The target is a 2OG-Fe(II) oxygenase from Bacteroidota. Its binding site spans a helix, neighbouring strands and adjoining loops, where aromatic and aliphatic side chains lie among charged ones.

Target sequence: MIKGVRNNERVLYKDQAYATFIWERLKNFAPEGKDSRNASGVNELFRFYKYSTGQRFKMHKDGSFERNRFEASQYTFMIYLNEAYTGGETIFASGEVIRPETGTALVFHHPLRHEGSMLTAGVKYVLRTDIMYK

Starting nanobody: QVQLVESGGGLVQAGGSLRLSCAASGYTDDILIMGWFRQAPGKEREGVAAMFGDGRLTLYADSVKGRFTISRDKGKNTVYLQMDSLKPEDTATYYCAALSMIDGREVKPQWGQGTQVTVSS

A model of the two together, with the target as the first chain:
């Protein structure tokens, strides 16, 4: 793990029921795999992020989750869990800026460089998981 | 400590409706997800509906989609499950669950005691 990239809180939590709920909503919109694989589900190992004032997640790429030699993730799936804060945009290296809105999801290819901008007031919660391919 | 109290269960005829309530009290941390789960005799507990954040994203199991609606009171930690067009296979103990991030270090479900729903033919 790269030290100094983020100073927010991250908690891992496994839940197949919520992964299934997300997959059932997402499956008709999941991107085609980069290697001719098909989207096969949502990773049940969730990353919950909490940003407090002064915290950020610097420009980075997301890693892939490898379940086994036949199945691994290729796309990040994020849900903003709240929006009553200042700062906390998702900013892509392209310059595209996404202002969080509660319940809005982002889907992007893992290597796409992005950051979570510094929170200047309030608390930000995000759920991140992955779209799995096999 | 967070305490979840379900209410609204009962006996109903097939095709009927019930509305379950889940009130959260004693809660001091932010709830990230509120959900309803159910467990029928001899079966594993399964997810029924979930509400993310303040309720702008709601998700349902395929078996209840179009028949059940999860909702909440604005500004309160009370959620509801409106169950319409009930079928005998909906018979189960229904549990409310709240998924909270505790002290920025743990994400943990809190469970209610359950409320029985029985749907007769």
């Amino acid at each position: 793990m790269i030290k100094g990239v983020r100073n927010n809180e991250r908690v891992l939590y496994k839940d197949q029921a919520y992964a299934t709920f997300i997959w059932e909503r997402l499956k008709n919109f999941a991107p085609e795999g980069k290697d001719s694989r098909n989207a096969s589900g949502v990773n049940e190992l969730f990353r919950f992020y909490k940003y407090s004032t002064g915290q950020r997640f610097k420009m980075h790429k997301d890693g892939s989750f490898e379940r086994n030699r036949f199945e691994a993730s290729q796309y990040t799936f994020m849900i903003y869990l709240n929006e009553a804060y200042t700062g906390g945009e998702t900013i892509f290296a392209s310059g595209e800026v996404i202002r969080p809105e509660t319940g809005t999801a982002l889907v992007f290819h893992h290597p796409l460089r992005h950051e979570g901008s510094m929170l200047t007031a309030g608390v930000k919660y995000v759920l991140r998981t992955d779209i799995m391919y096999k | 400590q967070v305490q979840l109290v379900e209410s609204g269960g009962g006996l109903v005829q097939a095709g009927g409706s019930l509305r379950l309530s889940c009130a959260a009290s004693g809660y001091t941390d932010d709830i990230l997800i509120m959900g309803w789960f159910r467990q029928a005799p001899g079966k594993e507990r399964e997810g029924v509906a979930a509400m993310f954040g303040d309720g702008r994203l709601t998700l349902y199991a395929d078996s209840v989609k179009g028949r059940f609606t999860i909702s909440r009171d604005k500004g309160k930690n009370t959620v509801y499950l409106q169950m319409d067009s009930l079928k005998p296979e909906d018979t189960a103990t229904y549990y409310c669950a709240a998924l909270s991030m505790i002290d920025g270090r743990e994400v943990k479900p809190q469970w209610g005691q359950g409320t029985q729903v029985t749907v007769s033919s």

All structures are computed rather than measured, as is every verdict on whether a mutation strengthens binding, weakens it or leaves it alone. Mutations are always in the nanobody, and each mutant is compared with the baseline, the best design so far. Numbering is sequential along each chain and follows no antibody scheme.

## Mutant 1

With p.Leu59Tyr in CDR2 and p.Met101Trp in CDR3, predicted binding is improved. Tyr59 keeps leucine's contacts with target Phe21, Ile22 and Arg25. Trp101 retains methionine's target partners, Val11, Phe48, Lys50 and Tyr125, and adds Glu9, Arg10 and Tyr49. The indole's wider coverage of the strands probably helps, although nanobody Thr58 also gains a backbone hydrogen bond to target Arg25. Both mutations enter the baseline.

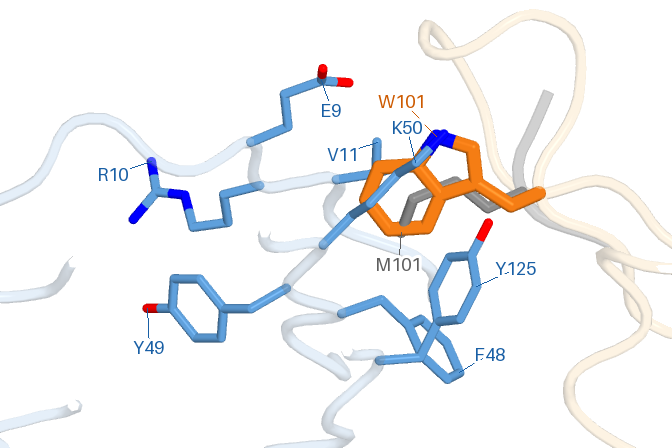
Nanobody p.Met101Trp (old side chain gray, new orange) beside target Val11, Phe48, Lys50 and Tyr125 (blue). In every panel, a dashed line is a polar contact in that particular model; some don't hold up in repeat predictions, and the text doesn't count them.

## Mutant 2

Pairing p.Leu32Met in CDR1 with p.Tyr59Ile sends computed binding sharply down. In the baseline, Leu32 lies against target Phe48, Leu81 and Tyr125, and Tyr59 against the helix. The mutant has no reliable pose, so contacts cannot explain the loss.

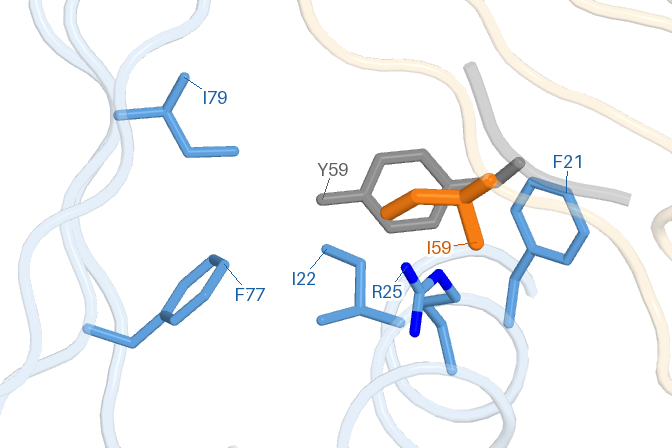
Mutation p.Tyr59Ile beside target Phe21, Ile22 and Arg25.

## Mutant 3

The predicted effect of p.Ile33Phe in CDR1 and p.Val107Arg in CDR3 is strongly negative. Ile33 ordinarily meets target Tyr18, while Val107 rests on target Val11, Tyr13 and Phe48. Extra bulk or charge may suit these largely nonpolar surfaces poorly, but the mutant cannot be placed with confidence.

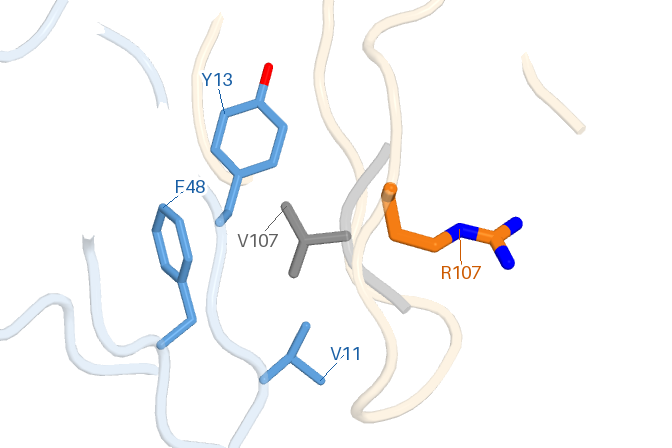
Mutation p.Val107Arg, overlaid on the baseline pose, with target Val11, Tyr13 and Phe48.

## Mutant 4

Together, p.Leu32Met, p.Tyr59Phe and p.Trp101Gln greatly reduce predicted binding. Phe59 preserves the helix contacts, but Met32 loses target Tyr125, and Gln101 keeps only that tyrosine among the indole's partners. Uncovering the strands is a likely cause, though not an isolated one.

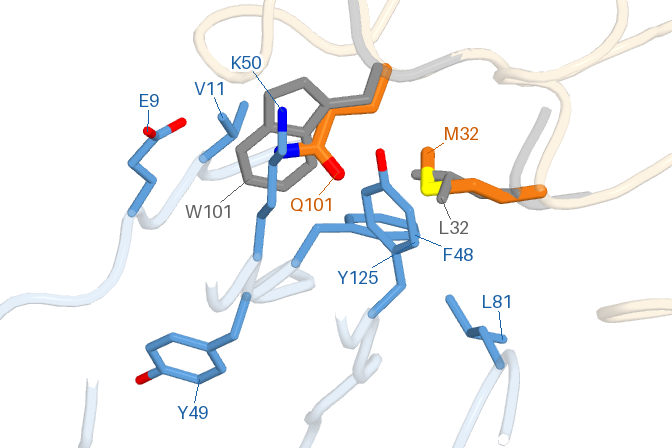
Mutations p.Trp101Gln and p.Leu32Met near target Val11, Phe48, Leu81 and Tyr125.

## Mutant 5

With p.Phe52Lys in CDR2 and p.Ala97Ser in CDR3, computed binding falls steeply. Phe52 sits among target Tyr18, Ile22, Ile79, Leu81 and Leu127, of which lysine retains only Ile79 and Leu81. Ser97, like alanine, just grazes target Tyr18. The likelier culprit is the exchange of a ring for a charge in a hydrophobic pocket.

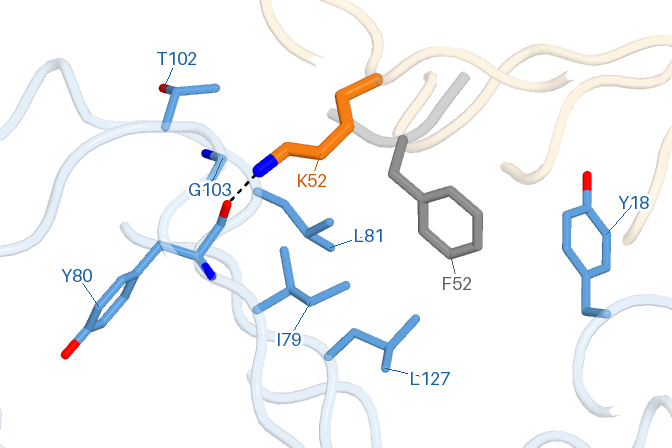
Mutation p.Phe52Lys among target Tyr18, Ile79, Leu81 and Leu127.

## Mutant 6

The CDR2 mutations p.Gly53Pro, p.Asp54Asn and p.Arg56Tyr have a large negative predicted effect. Pro53 presses on target Ile79, Leu81, Thr102 and Gly103, where glycine makes little contact. Tyr56 keeps target Thr102, while Asn54 releases it. Nanobody Phe52 and Leu57 lose target Leu81 and Ile79, respectively, suggesting that the new packing disturbs the loop's fit.

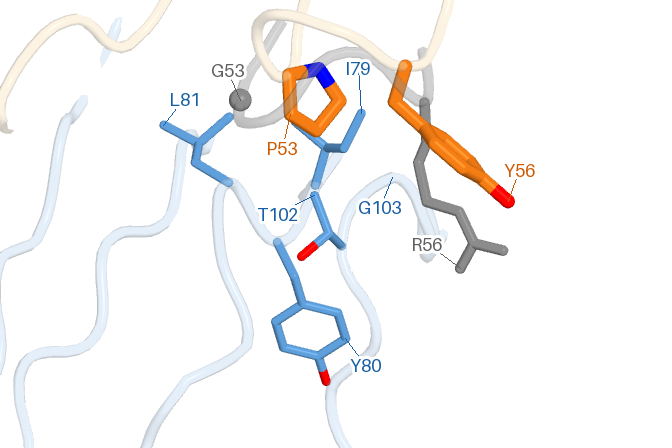
Mutations p.Gly53Pro and p.Arg56Tyr beside target Ile79, Leu81 and Thr102.

## Mutant 7

Combining p.Ile33Leu, p.Gly53Lys and p.Tyr59Phe leaves predicted binding much reduced. Leu33 and Phe59 keep their predecessors' partners, and Lys53 finds no lasting contact. Nanobody Phe52 loses target Tyr18 and Ile22, perhaps because replacing the adjacent glycine reshapes CDR2.

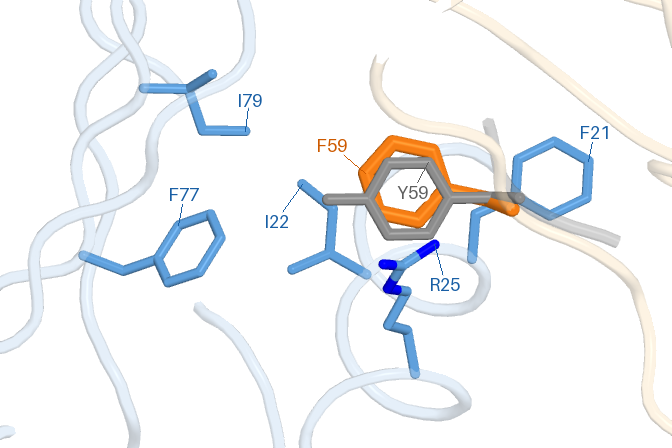
Mutation p.Tyr59Phe against target Phe21, Ile22 and Arg25.

## Mutant 8

For p.Ile33Val, p.Tyr59Leu and p.Trp101Ile, the predicted effect is strongly negative. No dependable pose emerges. Leucine at 59 already fits the target helix in the starting design, so suspicion falls on the smaller side chains at 33 and 101, which may cover target Tyr18 and the strands less well.

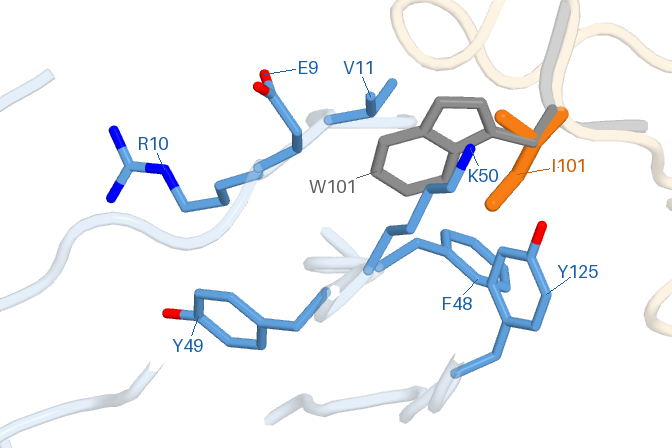
Mutation p.Trp101Ile with target Val11, Phe48 and Tyr125.

## Mutant 9

With p.Ile33Tyr and p.Trp101Tyr, computed binding goes far down. The pose is too uncertain to assign contacts. Tyr33 might crowd target Tyr18, or Tyr101 might fail to match the indole's reach across the strands.

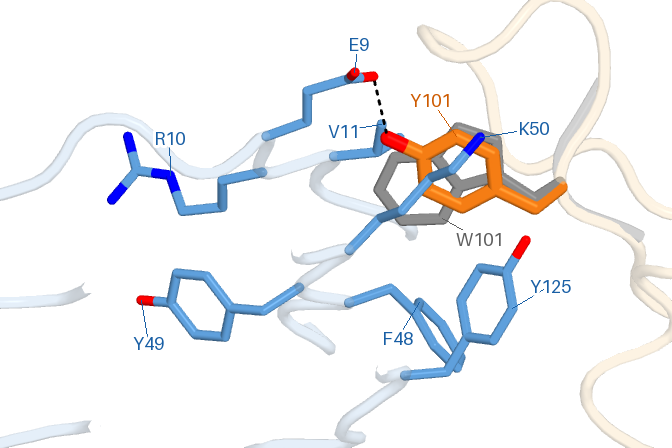
Mutation p.Trp101Tyr with target Val11, Phe48, Lys50 and Tyr125.

## Mutant 10

The predicted effect of p.Asp54Glu and p.Arg56Gly is positive. Both old side chains lie against target Thr102. Glu54 instead touches target Asn82 and makes a backbone-to-backbone hydrogen bond with target Leu81, while Gly56 has no steady partner. Glycine's flexibility may let CDR2 settle into this pairing. Elsewhere, nanobody Asp30 gains packing against target Tyr125, and nanobody Phe52 loses target Leu81. Both mutations are carried forward.

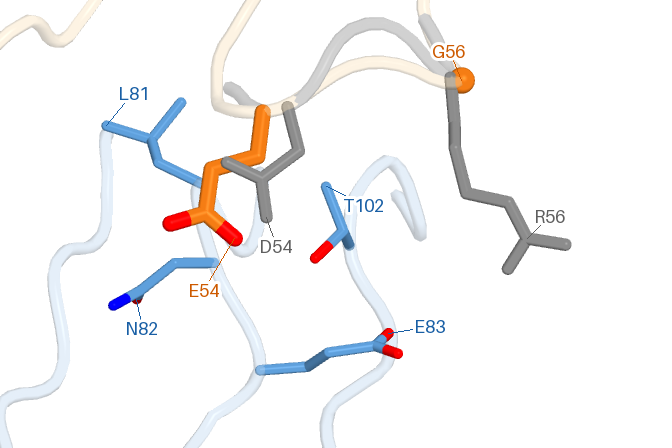
Mutations p.Asp54Glu and p.Arg56Gly near target Leu81, Asn82 and Thr102.

## Mutant 11

In CDR3, p.Trp101Val and p.Glu106Asp greatly reduce predicted binding. No convincing pose is found. Since Glu106 only brushes target Val11, losing tryptophan's broad strand contact is the more plausible cause.

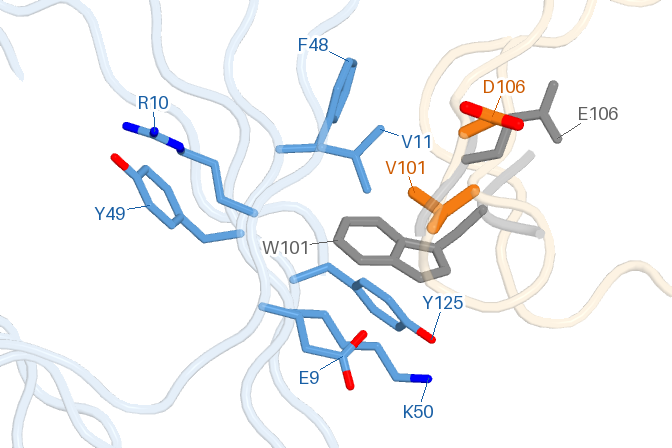
Mutations p.Trp101Val and p.Glu106Asp with target Glu9, Val11 and Phe48.

## Mutant 12

After p.Leu99Phe and p.Arg105Ile, both in CDR3, computed binding drops sharply. Baseline Leu99 fits against target Tyr13 and Phe48, and Arg105 skims target Glu9 and Val11. A ring at 99 may be too bulky, but without a trustworthy pose this remains conjecture.

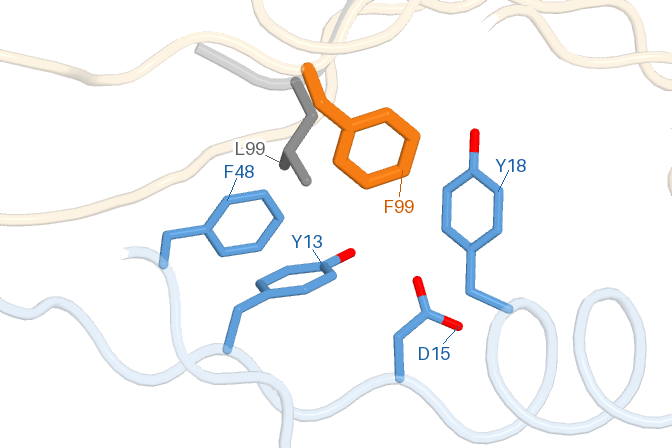
Mutation p.Leu99Phe among target Tyr13, Tyr18 and Phe48.

## Mutant 13

With p.Glu54Asp, p.Tyr59Ser and p.Arg105Asn, computed binding goes up. Asp54 loses target Asn82 but keeps the backbone bond to Leu81, which therefore does not require glutamate. Ser59 gives up target Ile22, stays against Phe21 and Arg25, and hydrogen-bonds to the Phe21 backbone. Asn105 turns a glancing contact with target Glu9 into packing and a hydrogen bond.

Nanobody Phe52 also trades target Ile79 for Phe21, and framework Lys65 forms a salt bridge with target Glu24. Short polar side chains seem to suit these edges of the site, although the credit cannot be divided. All three mutations join the baseline.

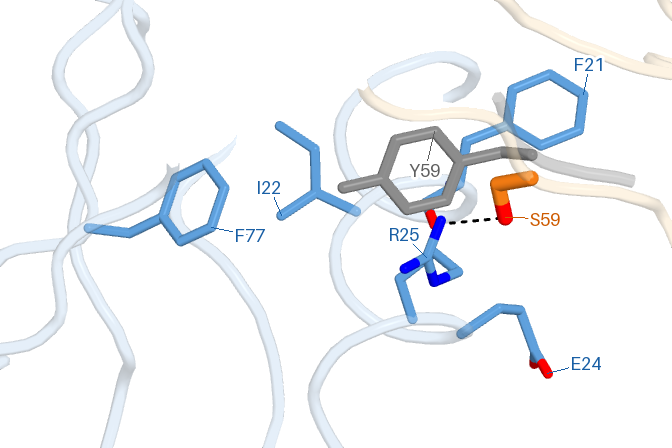
Mutation p.Tyr59Ser beside target Phe21, Ile22, Glu24 and Arg25.

## Mutant 14

The pair p.Ala97Met and p.Leu99Trp has a strongly negative predicted effect. Met97 meets target Tyr18 more fully, and Trp99 adds target Asp15 and Phe46 to leucine's partners. In CDR2, however, Asp54 loses its bond to target Leu81, while Phe52 and Ser59 lose target Phe21 and Arg25, respectively. Added bulk in one loop may shift another out of place.

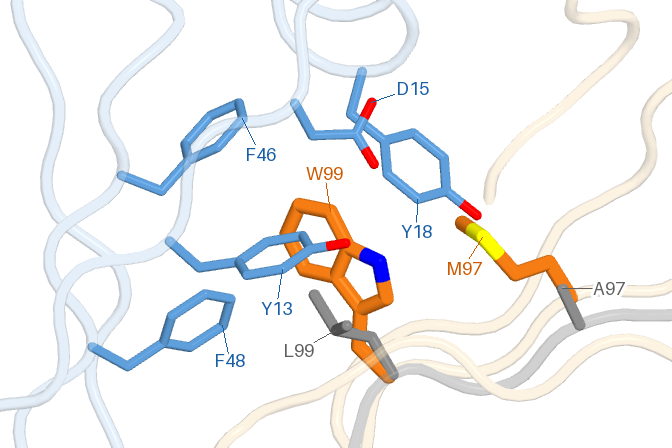
Mutations p.Leu99Trp and p.Ala97Met near target Tyr13, Tyr18, Phe46 and Phe48.

## Mutant 15

With p.Asp29Gly in CDR1, p.Gly55Asn in CDR2 and p.Ala97Pro in CDR3, predicted binding is essentially unchanged. Positions 29 and 55 lose faint contacts with target Tyr125 and Thr102, and Pro97 still grazes target Tyr18. These marginal contacts apparently contribute little. The baseline stays as it is.

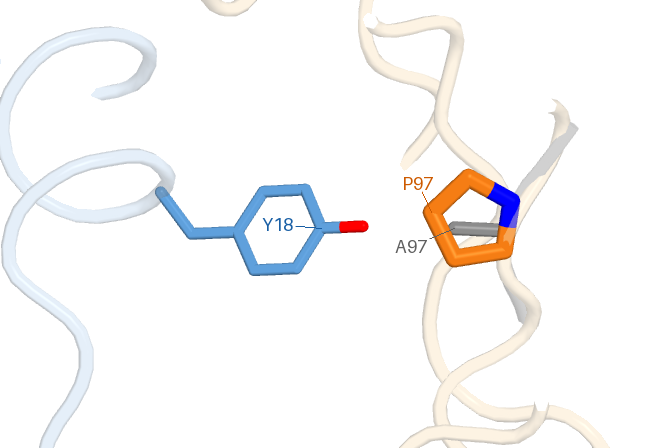
Mutation p.Ala97Pro beside target Tyr18.

## Mutant 16

Introducing p.Gly56Leu in CDR2 with p.Val107His and p.Pro109Arg in CDR3 reduces predicted binding. Leu56 settles on target Thr102. His107 keeps target Val11 but loses Tyr13 and Phe48, and Arg109 leaves target Tyr13 for Tyr18 and a salt bridge with Asp15. Nanobody Asn105 also loses target Glu9. The new ion pairs, including nanobody Asp103 with target Lys50, seem not to repay these losses.

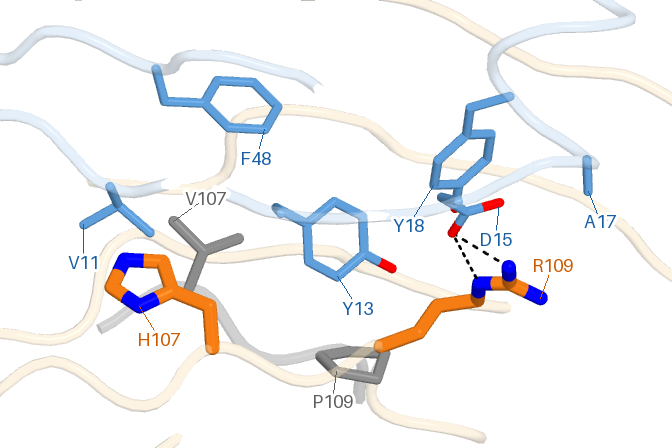
Mutations p.Val107His and p.Pro109Arg near target Val11, Tyr13, Asp15 and Phe48.

## Mutant 17

For p.Gly53Tyr, p.Trp101Phe and p.Val107Tyr, computed binding goes down steeply. No pose is secure enough to show why. Rings at 53 and 107 could crowd the target near Leu81 and Tyr13, while phenylalanine offers the strands less surface than tryptophan.

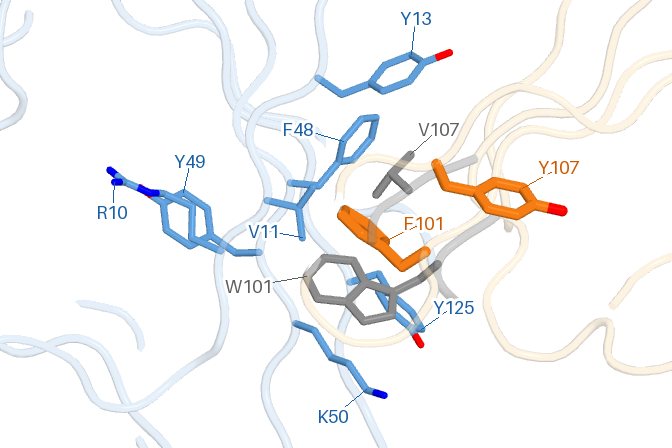
Mutations p.Trp101Phe and p.Val107Tyr, overlaid on the baseline pose, with target Val11, Tyr13 and Phe48.

## Mutant 18

With p.Leu32Asn and p.Gly53Phe, predicted binding is greatly reduced. The mutant's placement is uncertain. Asparagine may be too polar for leucine's place against target Phe48, Leu81 and Tyr125, and CDR2 may not accommodate a ring at 53.

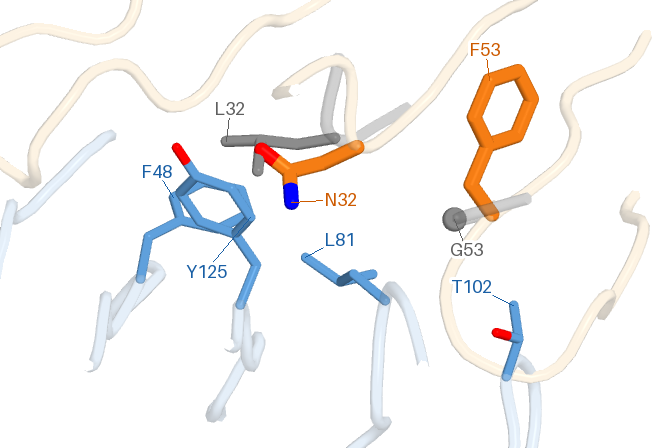
Mutations p.Leu32Asn and p.Gly53Phe, overlaid on the baseline pose, with target Phe48, Leu81, Thr102 and Tyr125.

## What the predictions favor

The best design is mutant 13, with a confidently modelled interface and predicted binding far above that of the starting nanobody. Its net mutations are p.Arg56Gly, p.Leu59Ser, p.Met101Trp and p.Arg105Asn.

Final nanobody: QVQLVESGGGLVQAGGSLRLSCAASGYTDDILIMGWFRQAPGKEREGVAAMFGDGGLTSYADSVKGRFTISRDKGKNTVYLQMDSLKPEDTATYYCAALSWIDGNEVKPQWGQGTQVTVSS

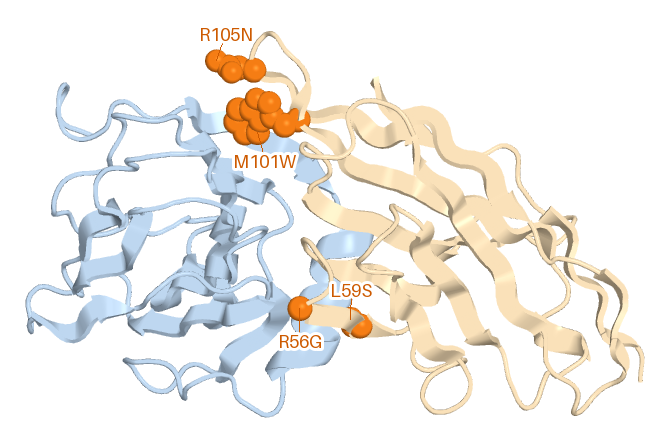
The final complex, with the target pale blue, the nanobody pale orange and side chains that differ from the start as orange spheres.

The predictions favor a closely fitted hydrophobic core. On the nanobody, Trp101 spreads across the target strands and Phe52 occupies the pocket beside the helix. Moderately sized nonpolar residues, Leu32, Ile33, Leu99, Val107 and Pro109, cover target Tyr13, Tyr18 and Phe48, while nanobody Phe37 and Ala50 add contact with the helix. Around this core, the favored design has short hydrogen-bonding side chains at 59 and 105, and glycines at 53 and 56 flanking the backbone bond from Asp54 to target Leu81.

Because every mutant combines mutations, preferences at single positions remain inferences. With that limit, the predictions argue against replacing nanobody Trp101 or Gly53, putting charge at 52 or 107, and placing rings at 33 or 99. They also disfavor gaining contacts or salt bridges at the expense of the existing core packing.